The target is the core shell protein Gag P30 domain-containing protein of Chiloscyllium punctatum, or possibly one domain of it: MVILGIKEAAPRSQNFVKSFEVRQEKDETPSAFLKRLKEATRKYSGMDPDNPLAEGLLKVQFVTKSWPDIQKKLQKLDGWSERQMEELLREAQKVYVKRED

The starting binder is a nanobody of 121 residues: QVQLQESGGGLVQAGGSLRLSCAASGTLGSLNIMGWYRQAPGKEREFVAAIFNFGVRTYADSVKGRFTISRDNAKNTVYLQMNSLKPEDTAVYYCAVLSINVERLTAGFYWGQGTQVTVSS

Predicted starting complex, target first:
């Protein structure tokens, strides 16, 4: 593949979609889930997770692949697409800790 | 296949503004990201800004507050409004599209031919 001098800017095409198979496990904390998403992004796309494009992709994956209760909360946030990842993580953690049995 | 048609580059004085446009032809995947990269002489191509079809926007730190990315989903067209331009913004600007078909598990990354932006003192 010839990419015009940008090794971290573009994902590898077919391998990259495997990162979208990562889903949060029920007992997995939101922070641990985000870490796994970052690792999958690096493994399957070759992008640095701190790359701004990778950050946008991670936000979409975090919101859409979280466990259903967290996903529901995050998708109901007004303008979640404009919020920072740190805020989304904080909201997810609120749902996680309030699961008290 | 996706083809990209860029427009809007040119010569402008420092402090001025330009608006770049890029229209994508063809069908984009259910998850698609349109954006801009730039390459100055002697430097590597660097990310500028991107916008997802879901509305997520991301910017390089060097352009935050000065550049605004937007898109018209009906026309598959992305725009980059560049304000408060500096000589350091001089570069060839490339439109880029990442198209992901989540149903077929395929992806494509497409580049435009580039448009020159020159900011003079």
């Amino acid at each position: 593949m010839v990419i015009l001098g940008i090794k971290e800017a573009a994902p590898r095409s077919q391998n990259f979609v495997k990162s979208f198979e990562v889903r949060q496990e029920k007992d997995e904390t939101p922070s641990a889930f985000l870490k796994r998403l970052k690792e999958a992004t690096r493994k399957y796309s070759g992008m640095d997770p701190d790359n701004p494009l990778a950050e946008g992709l991670l936000k979409v994956q975090f919101v859409t692949k979280s466990w259903p209760d967290i996903q529901k909360k995050l998708q109901k946030l007004d303008g979640w697409s404009e919020r920072q990842m740190e805020e989304l993580l904080r909201e997810a953690q609120k749902v996680y800790v309030k699961r008290e049995d | 296949q996706v083809q990209l048609q860029e427009s809007g580059g040119g010569l402008v004085q420092a402090g001025g503004s330009l608006r770049l446009s890029c229209a994508a032809s063809g069908t984009l995947g259910s998850l698609n990201i349109m954006g801009w990269y730039r390459q100055a002489p002697g430097k590597e191509r660097e990310f500028v800004a991107a916008i997802f079809n879901f509305g997520v926007r991301t910017y390089a730190d060097s352009v935050k507050g000065r550049f605004t990315i937007s898109r018209d989903n009906a026309k598959n067209t992305v725009y980059l409004q560049m304000n408060s331009l500096k000589p350091e913004d001089t570069a060839v600007y490339y439109c880029a599209v990442l198209s992901i078909n989540v149903e077929r598990l395929t992806a494509g990354f497409y580049w435009g031919q580039g448009t020159q932006v020159t900011v003079s003192s």

The site is mostly helical. It spans the target's Phe16, Val17 and Phe20, the stretch from Pro52 to Thr64, and Trp80 to Glu82, along with Ile3 and Leu4 in a loop. Numbering is sequential along each chain and follows no antibody scheme. All structures and outcomes here are computed, and none is measured. Each candidate is made from, and compared with, the template, meaning the best design so far. The starting design is the first template, and it cannot be placed on the target with confidence.

The first candidate changes Thr58 to Ser in CDR2, where no contacts can yet be assigned. It ranks lower and also lacks a reliable pose, so contacts cannot explain the result.

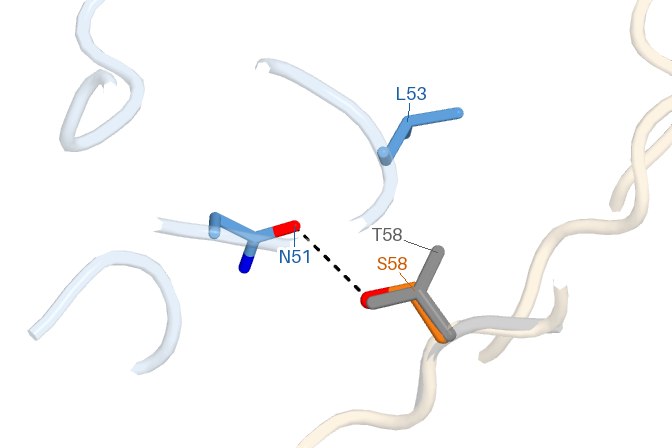
Thr58 to Ser, with models superimposed, near the target's Asn51 and Leu53; the old side chain is gray, the new one orange and the target's residues blue. Dashes in these pictures mark polar contacts in a single prediction; the text follows the consensus of the predictions, so the two can differ.

Another CDR2 residue without known partners changes next: Phe52 to Val. This is predicted to weaken binding. Placement stays uncertain, though trading a ring for a short branch may remove useful nonpolar surface.

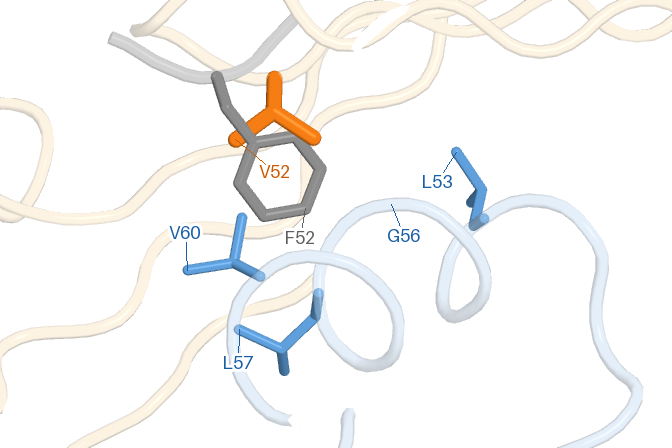
Phe52 to Val, with the target's Leu53, Gly56, Leu57 and Val60.

In CDR3, the change is Phe109 to Ser, again with no trustworthy contacts beforehand. It is predicted to be beneficial, and this candidate becomes the template. A credible pose appears, with Ser109 hydrogen-bonded to the backbone of the target's Val2. A small polar residue may let the target's N-terminal segment approach where a ring would crowd it.

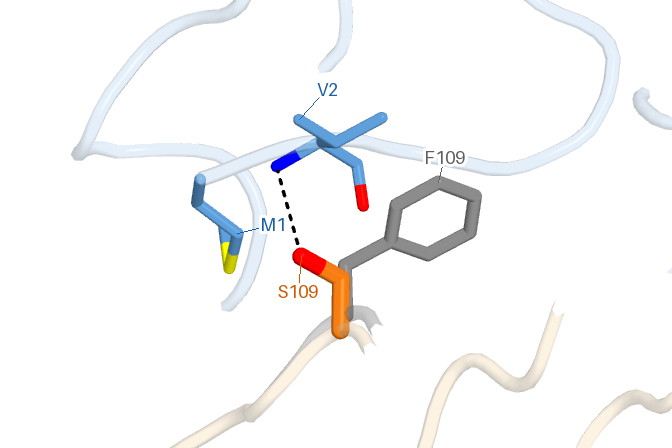
Phe109 to Ser, with models superimposed, beside the target's Met1 and Val2.

Leu105 in CDR3 rests against the target's Val17 and Glu21. Changing Leu105 to Asp is predicted to be severely damaging, and the pose is no longer reliable. The likely cause is that a carboxylate makes a poor partner for valine and repels the nearby glutamate.

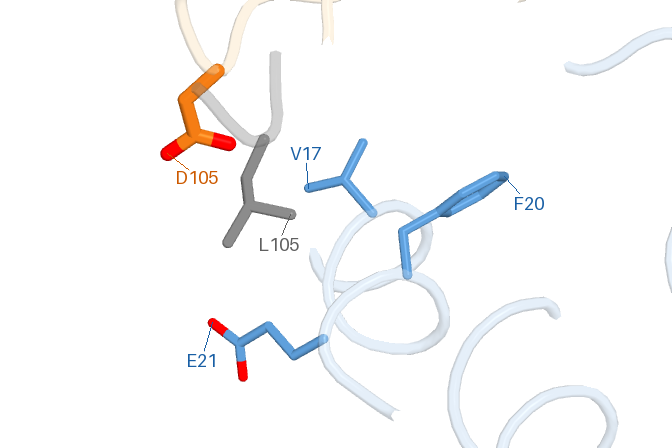
Leu105 to Asp, superimposed on the template, with the target's Val17, Phe20 and Glu21.

Val56 in CDR2 lies against the target's Gly56 and Ser81. With Val56 to Thr, the candidate ranks far lower and cannot be docked confidently. The two side chains have nearly the same shape, so the spot probably needs a methyl group where threonine offers a hydroxyl.

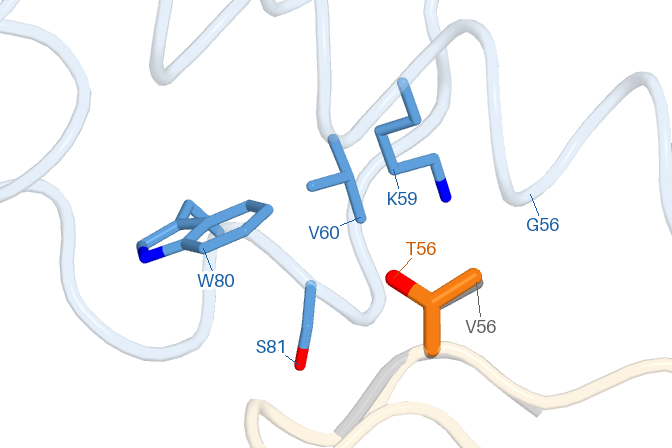
Val56 to Thr, superimposed on the template, with the target's Gly56, Lys59, Val60, Trp80 and Ser81.

Ala107 to Pro alters a CDR3 residue that only grazes the target's Val17. The change is predicted to diminish binding sharply, leaving no dependable pose. So light a contact hardly explains this; proline may instead force the loop into an unsuitable shape.

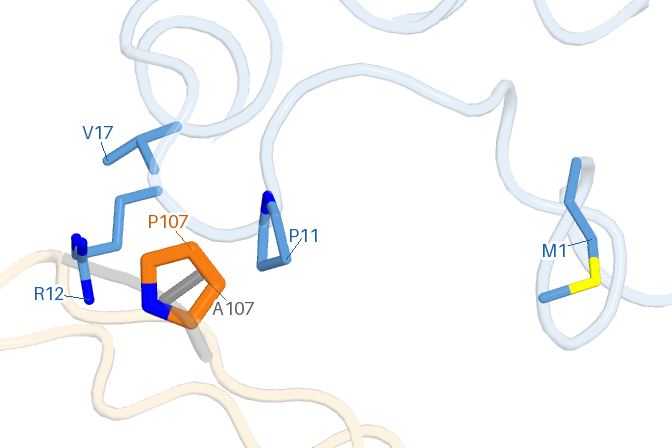
Ala107 to Pro, with the target's Met1, Pro11, Arg12 and Val17.

Two changes come together: Arg57 to His and Ser109 to Lys. In the template, Arg57 forms a salt bridge with the target's Glu82, and Ser109 bonds to the target's Val2 backbone. The pair is predicted to be strongly deleterious, and placement becomes uncertain. Histidine is short and mostly uncharged, while lysine is much longer than serine, so either could be responsible.

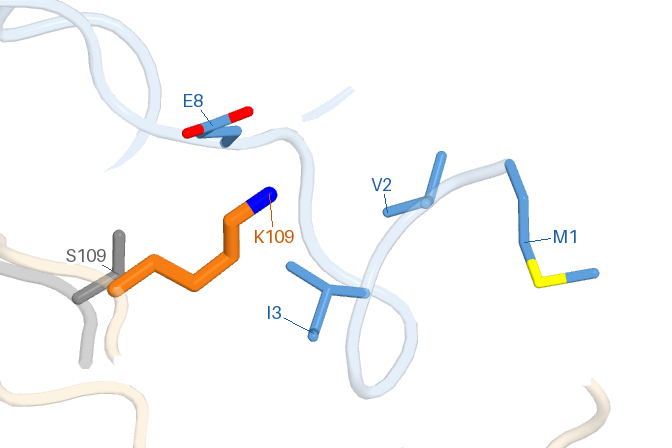
Ser109 to Lys, with the target's Met1, Val2, Ile3 and Glu8.

Thr58 now has visible partners, hydrogen-bonding to the backbone of the target's Pro52 and touching both that residue and Leu53. Thr58 to Phe is predicted to weaken binding greatly. No confident pose remains. Since serine also ranks lower, this position may favor threonine's particular mix of hydroxyl, methyl and modest size.

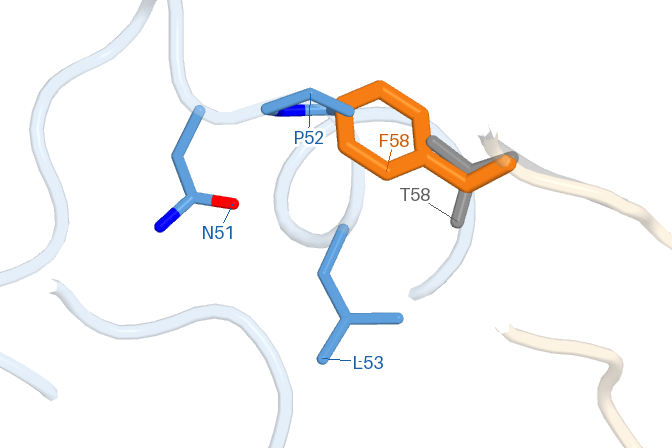
Thr58 to Phe, superimposed on the template, with the target's Asn51, Pro52 and Leu53.

The binder's Phe52 covers the target's Leu53, Gly56, Leu57 and Val60. The candidate carrying Phe52 to Pro ranks far lower and has no settled placement. Glycine's lack of a side chain leaves a hollow on the target helix that a ring can plausibly fill. Proline, like valine, would cover less of it, and may also distort CDR2.

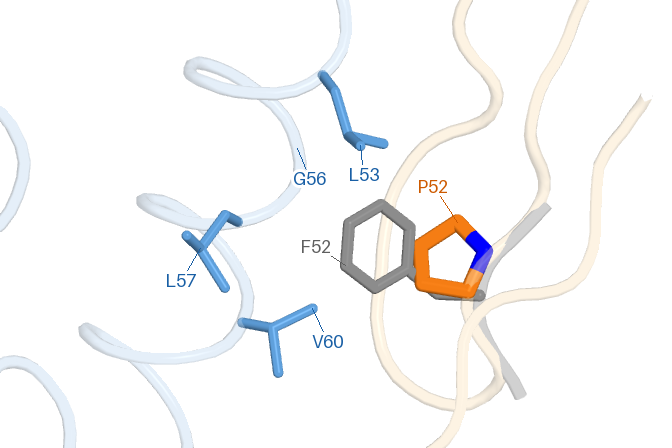
Phe52 to Pro, superimposed on the template, with the target's Leu53, Gly56, Leu57 and Val60.

Arg57 to Gln changes the partner of the target's Glu82 on its own. It is predicted to be highly damaging, and the pose loses its reliability. Glutamine can form hydrogen bonds but has no charge, which suggests that the salt bridge helps hold the binder in place.

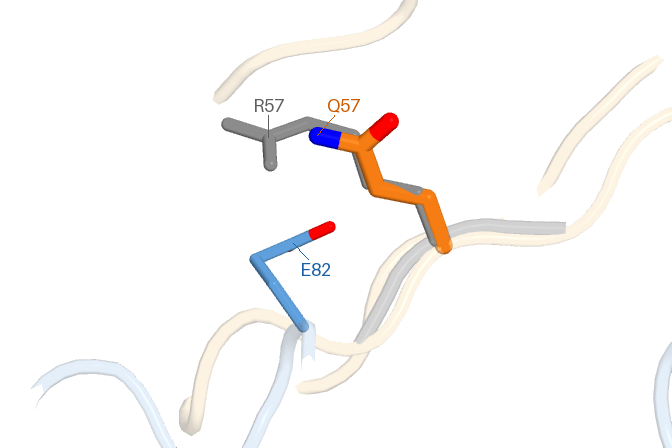
Arg57 to Gln, superimposed on the template, with the target's Glu82.

Ser109 to Leu replaces the residue bonded to the target's Val2 backbone. This is predicted to diminish binding, with no trustworthy pose. Like the original phenylalanine, leucine is bulky and has no hydroxyl, and either feature could count against it.

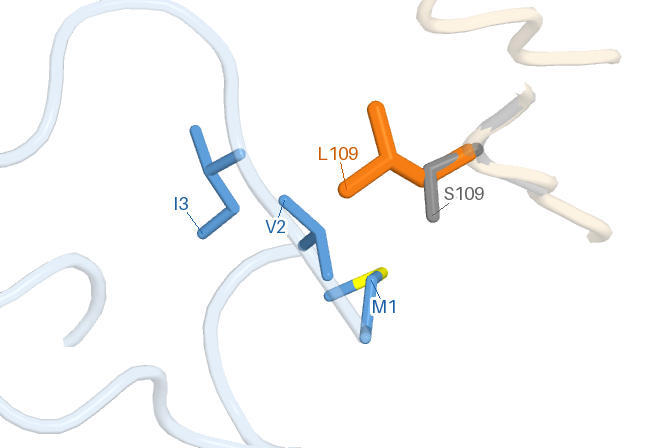
Ser109 to Leu, superimposed on the template, with the target's Met1, Val2 and Ile3.

The next candidate combines Phe54 to Trp with Gly55 to Ala in CDR2. Phe54 sits against the target's Val60, Thr64 and Trp80, while Gly55 brushes the target's Ser81. It ranks lower. Trp54 keeps Thr64 and Trp80 and reaches the target's Gln75, but leaves Val60. Ala55 makes a backbone hydrogen bond to Ser81, while Thr58 loses its bond to the target's Pro52. The loop may have shifted, though neither change can be singled out.

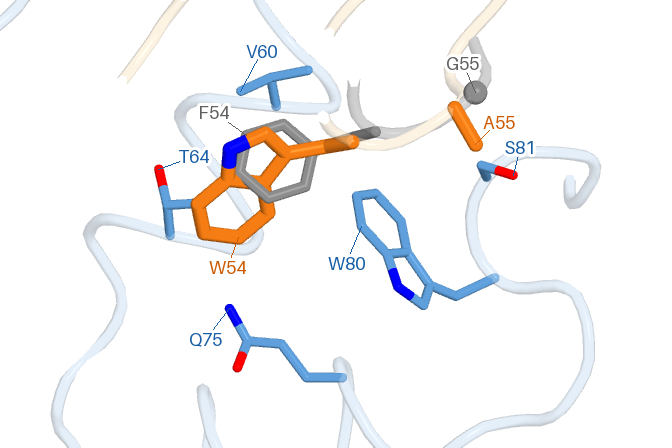
Phe54 to Trp and Gly55 to Ala, with the target's Val60, Thr64, Gln75, Trp80 and Ser81.

Phe52 to Tyr adds a hydroxyl to the ring that covers the target's Leu53, Gly56, Leu57 and Val60. The change is predicted to be strongly deleterious, and the binder can no longer be placed with confidence. This nonpolar patch probably offers the hydroxyl neither room nor a partner.

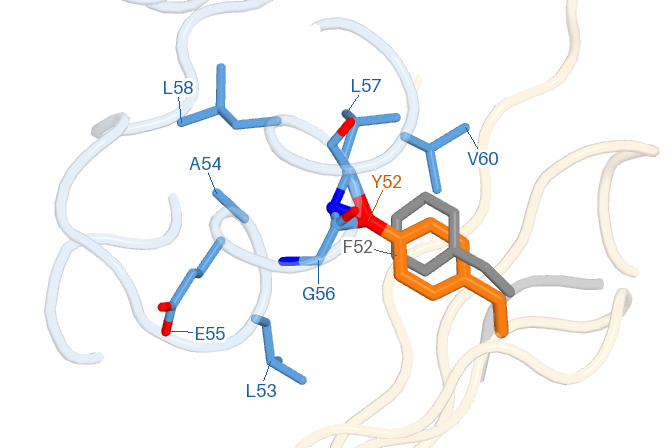
Phe52 to Tyr, with the target's residues Leu53 through Leu58 and Val60.

Phe54 to Tyr is paired with Ala107 to Thr. The old residues touch the target's Val60, Thr64 and Trp80 and, faintly, its Val17, respectively. Together the changes are predicted to strengthen binding, and both enter the template. Tyr54 keeps all three partners, and Thr107 now leans on the target's Phe16. Preserved ring packing plus a firmer CDR3 contact may explain the gain, but the credit cannot be divided.

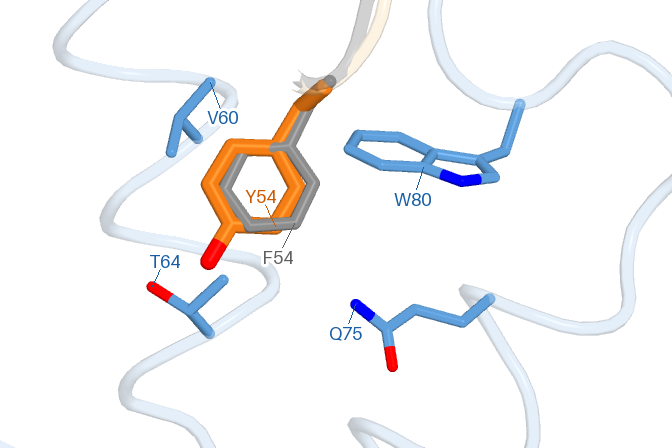
Phe54 to Tyr, with the target's Val60, Thr64, Gln75 and Trp80.

Val56 to Gln puts a longer side chain where valine meets the target's Gly56 and Ser81. It ranks far lower, with no dependable pose. Both polar replacements for Val56 fare badly, which points to a snug, water-excluding contact.

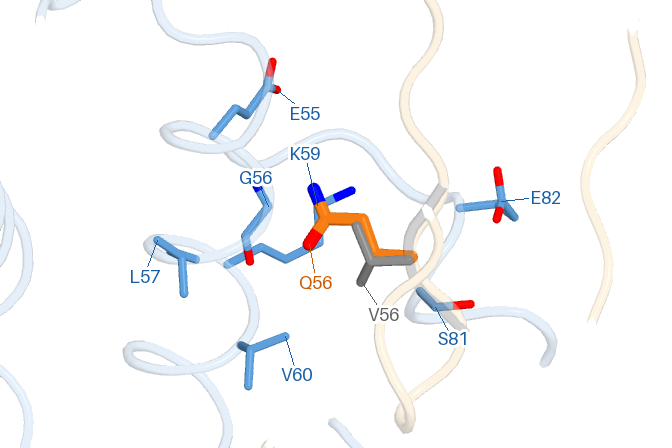
Val56 to Gln, superimposed on the template, with target residues including Gly56, Lys59, Val60 and Ser81.

Tyr54 to Ile comes with Ser109 to His. Tyr54 contacts the target's Val60, Thr64 and Trp80, and in this template Ser109 lies against the target's Ile3. The combination is predicted to weaken binding. Ile54 loses Thr64, and His109 only skims the target's Ile3, Leu4 and Ile6. The binder's Leu31, Phe52 and Thr107 gain contacts with the target's Val60, Leu53 and Val17, respectively. These apparently cannot offset the missing ring at 54, the added bulk at 109, or both.

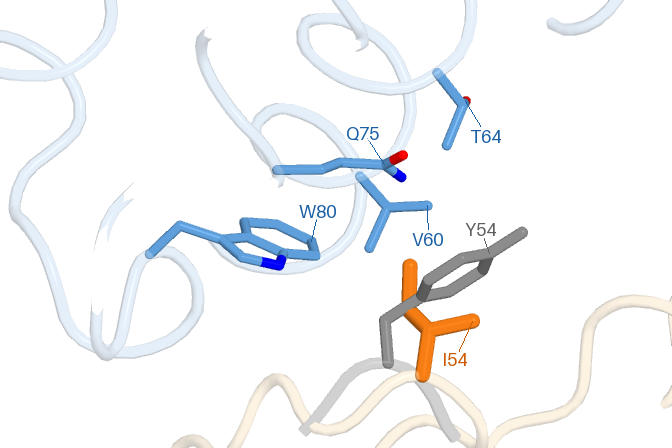
Tyr54 to Ile, with the target's Val60, Thr64, Gln75 and Trp80.

Asn101 in CDR3 has no consistent contact with the target. Asn101 to Asp is predicted to be neutral, and the template stays as it is. Aspartate finds no steady partner either, so its charge presumably sits in solvent.

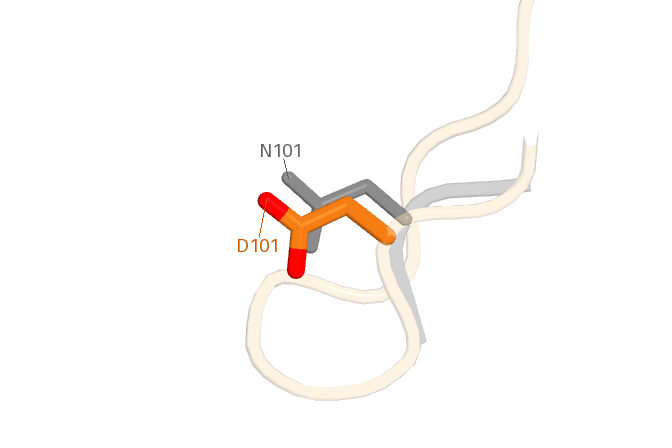
Asn101 to Asp, with no target residue close enough to draw.

Thr106 to Ser trims a CDR3 residue that just reaches the target's Val17. The change is predicted to be tolerated, ranking about level with the template, and is not carried forward. Serine keeps the same faint contact, suggesting that the methyl group contributes little.

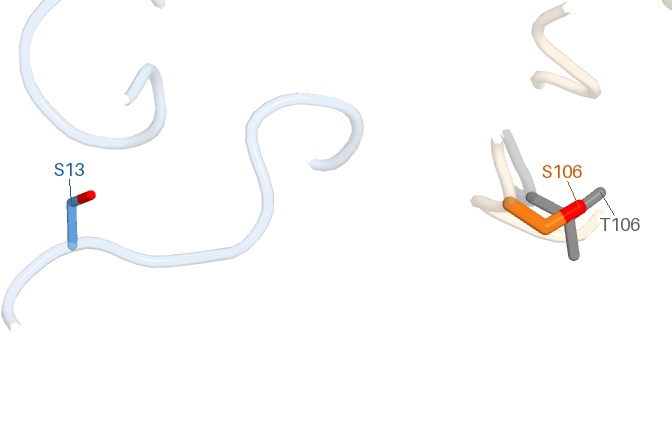
Thr106 to Ser, with the target's Ser13.

Gly55 to Asp adds a side chain where CDR2 brushes the target's Ser81. It is predicted to boost binding and is kept. Asp55 lightly touches the target's Ser81 and Glu82. The binder's Ile33 gains the target's Leu57, Phe52 gains Leu53 but loses Val60, and Val102 and Leu105 lose the target's Phe20 and Glu21, respectively. An acid beside Glu82 is no obvious advantage, so the benefit may come from a change in loop shape or seating.

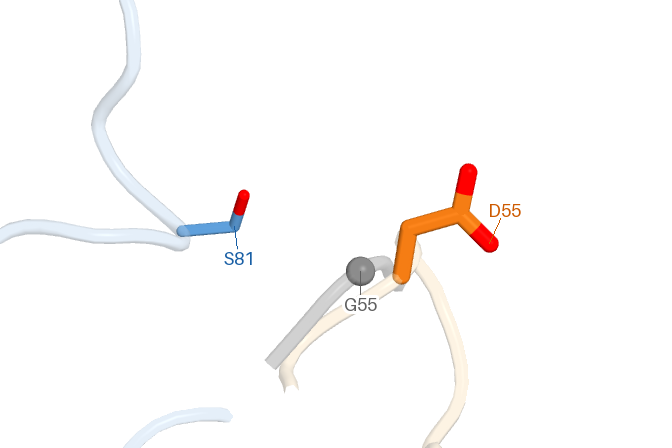
Gly55 to Asp, with the target's Ser81.

This candidate is the best overall, carrying Phe54 to Tyr, Gly55 to Asp, Ala107 to Thr and Phe109 to Ser. It ranks far higher than the start, although its predicted interface is only moderately confident. Its sequence is: QVQLQESGGGLVQAGGSLRLSCAASGTLGSLNIMGWYRQAPGKEREFVAAIFNYDVRTYADSVKGRFTISRDNAKNTVYLQMNSLKPEDTAVYYCAVLSINVERLTTGSYWGQGTQVTVSS

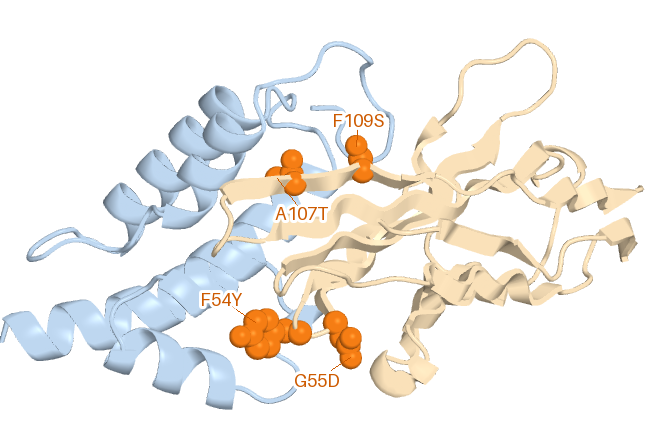
The final complex, with the target pale blue, the binder pale orange and the side chains that differ from the start as orange spheres.

The predictions favor a largely nonpolar interface built around CDR2. The binder's Phe52 covers the target's Leu53, Gly56 and Leu57, and compact Val56 fits against Gly56, Lys59, Val60, Trp80 and Ser81. Tyr54 spans the target's Val60, Thr64 and Trp80, though its advantage over other residues is never isolated. Positively charged Arg57 pairs with the target's Glu82, and small Thr58 rests on the target's Pro52. Aspartate is favored over glycine at binder position 55, and serine over bulky nonpolar residues at 109.

The binder's Leu31, Leu98, Ile100 and Leu105 cover the target's Phe16, Val17 and Phe20. Its Ile33, Tyr37 and Ala96 surround the target's Leu4, with Tyr37 bonding to its backbone, and Phe47 meets the target's Pro52 and Leu53. Of these binder residues, only Leu105 is tested.

The predictions disfavor added polarity at binder positions 52 and 56, a smaller residue at 52, loss of charge at 57, serine or phenylalanine at 58, an acid at 105 and proline at 107. Positions 101 and 106 appear to accept conservative changes.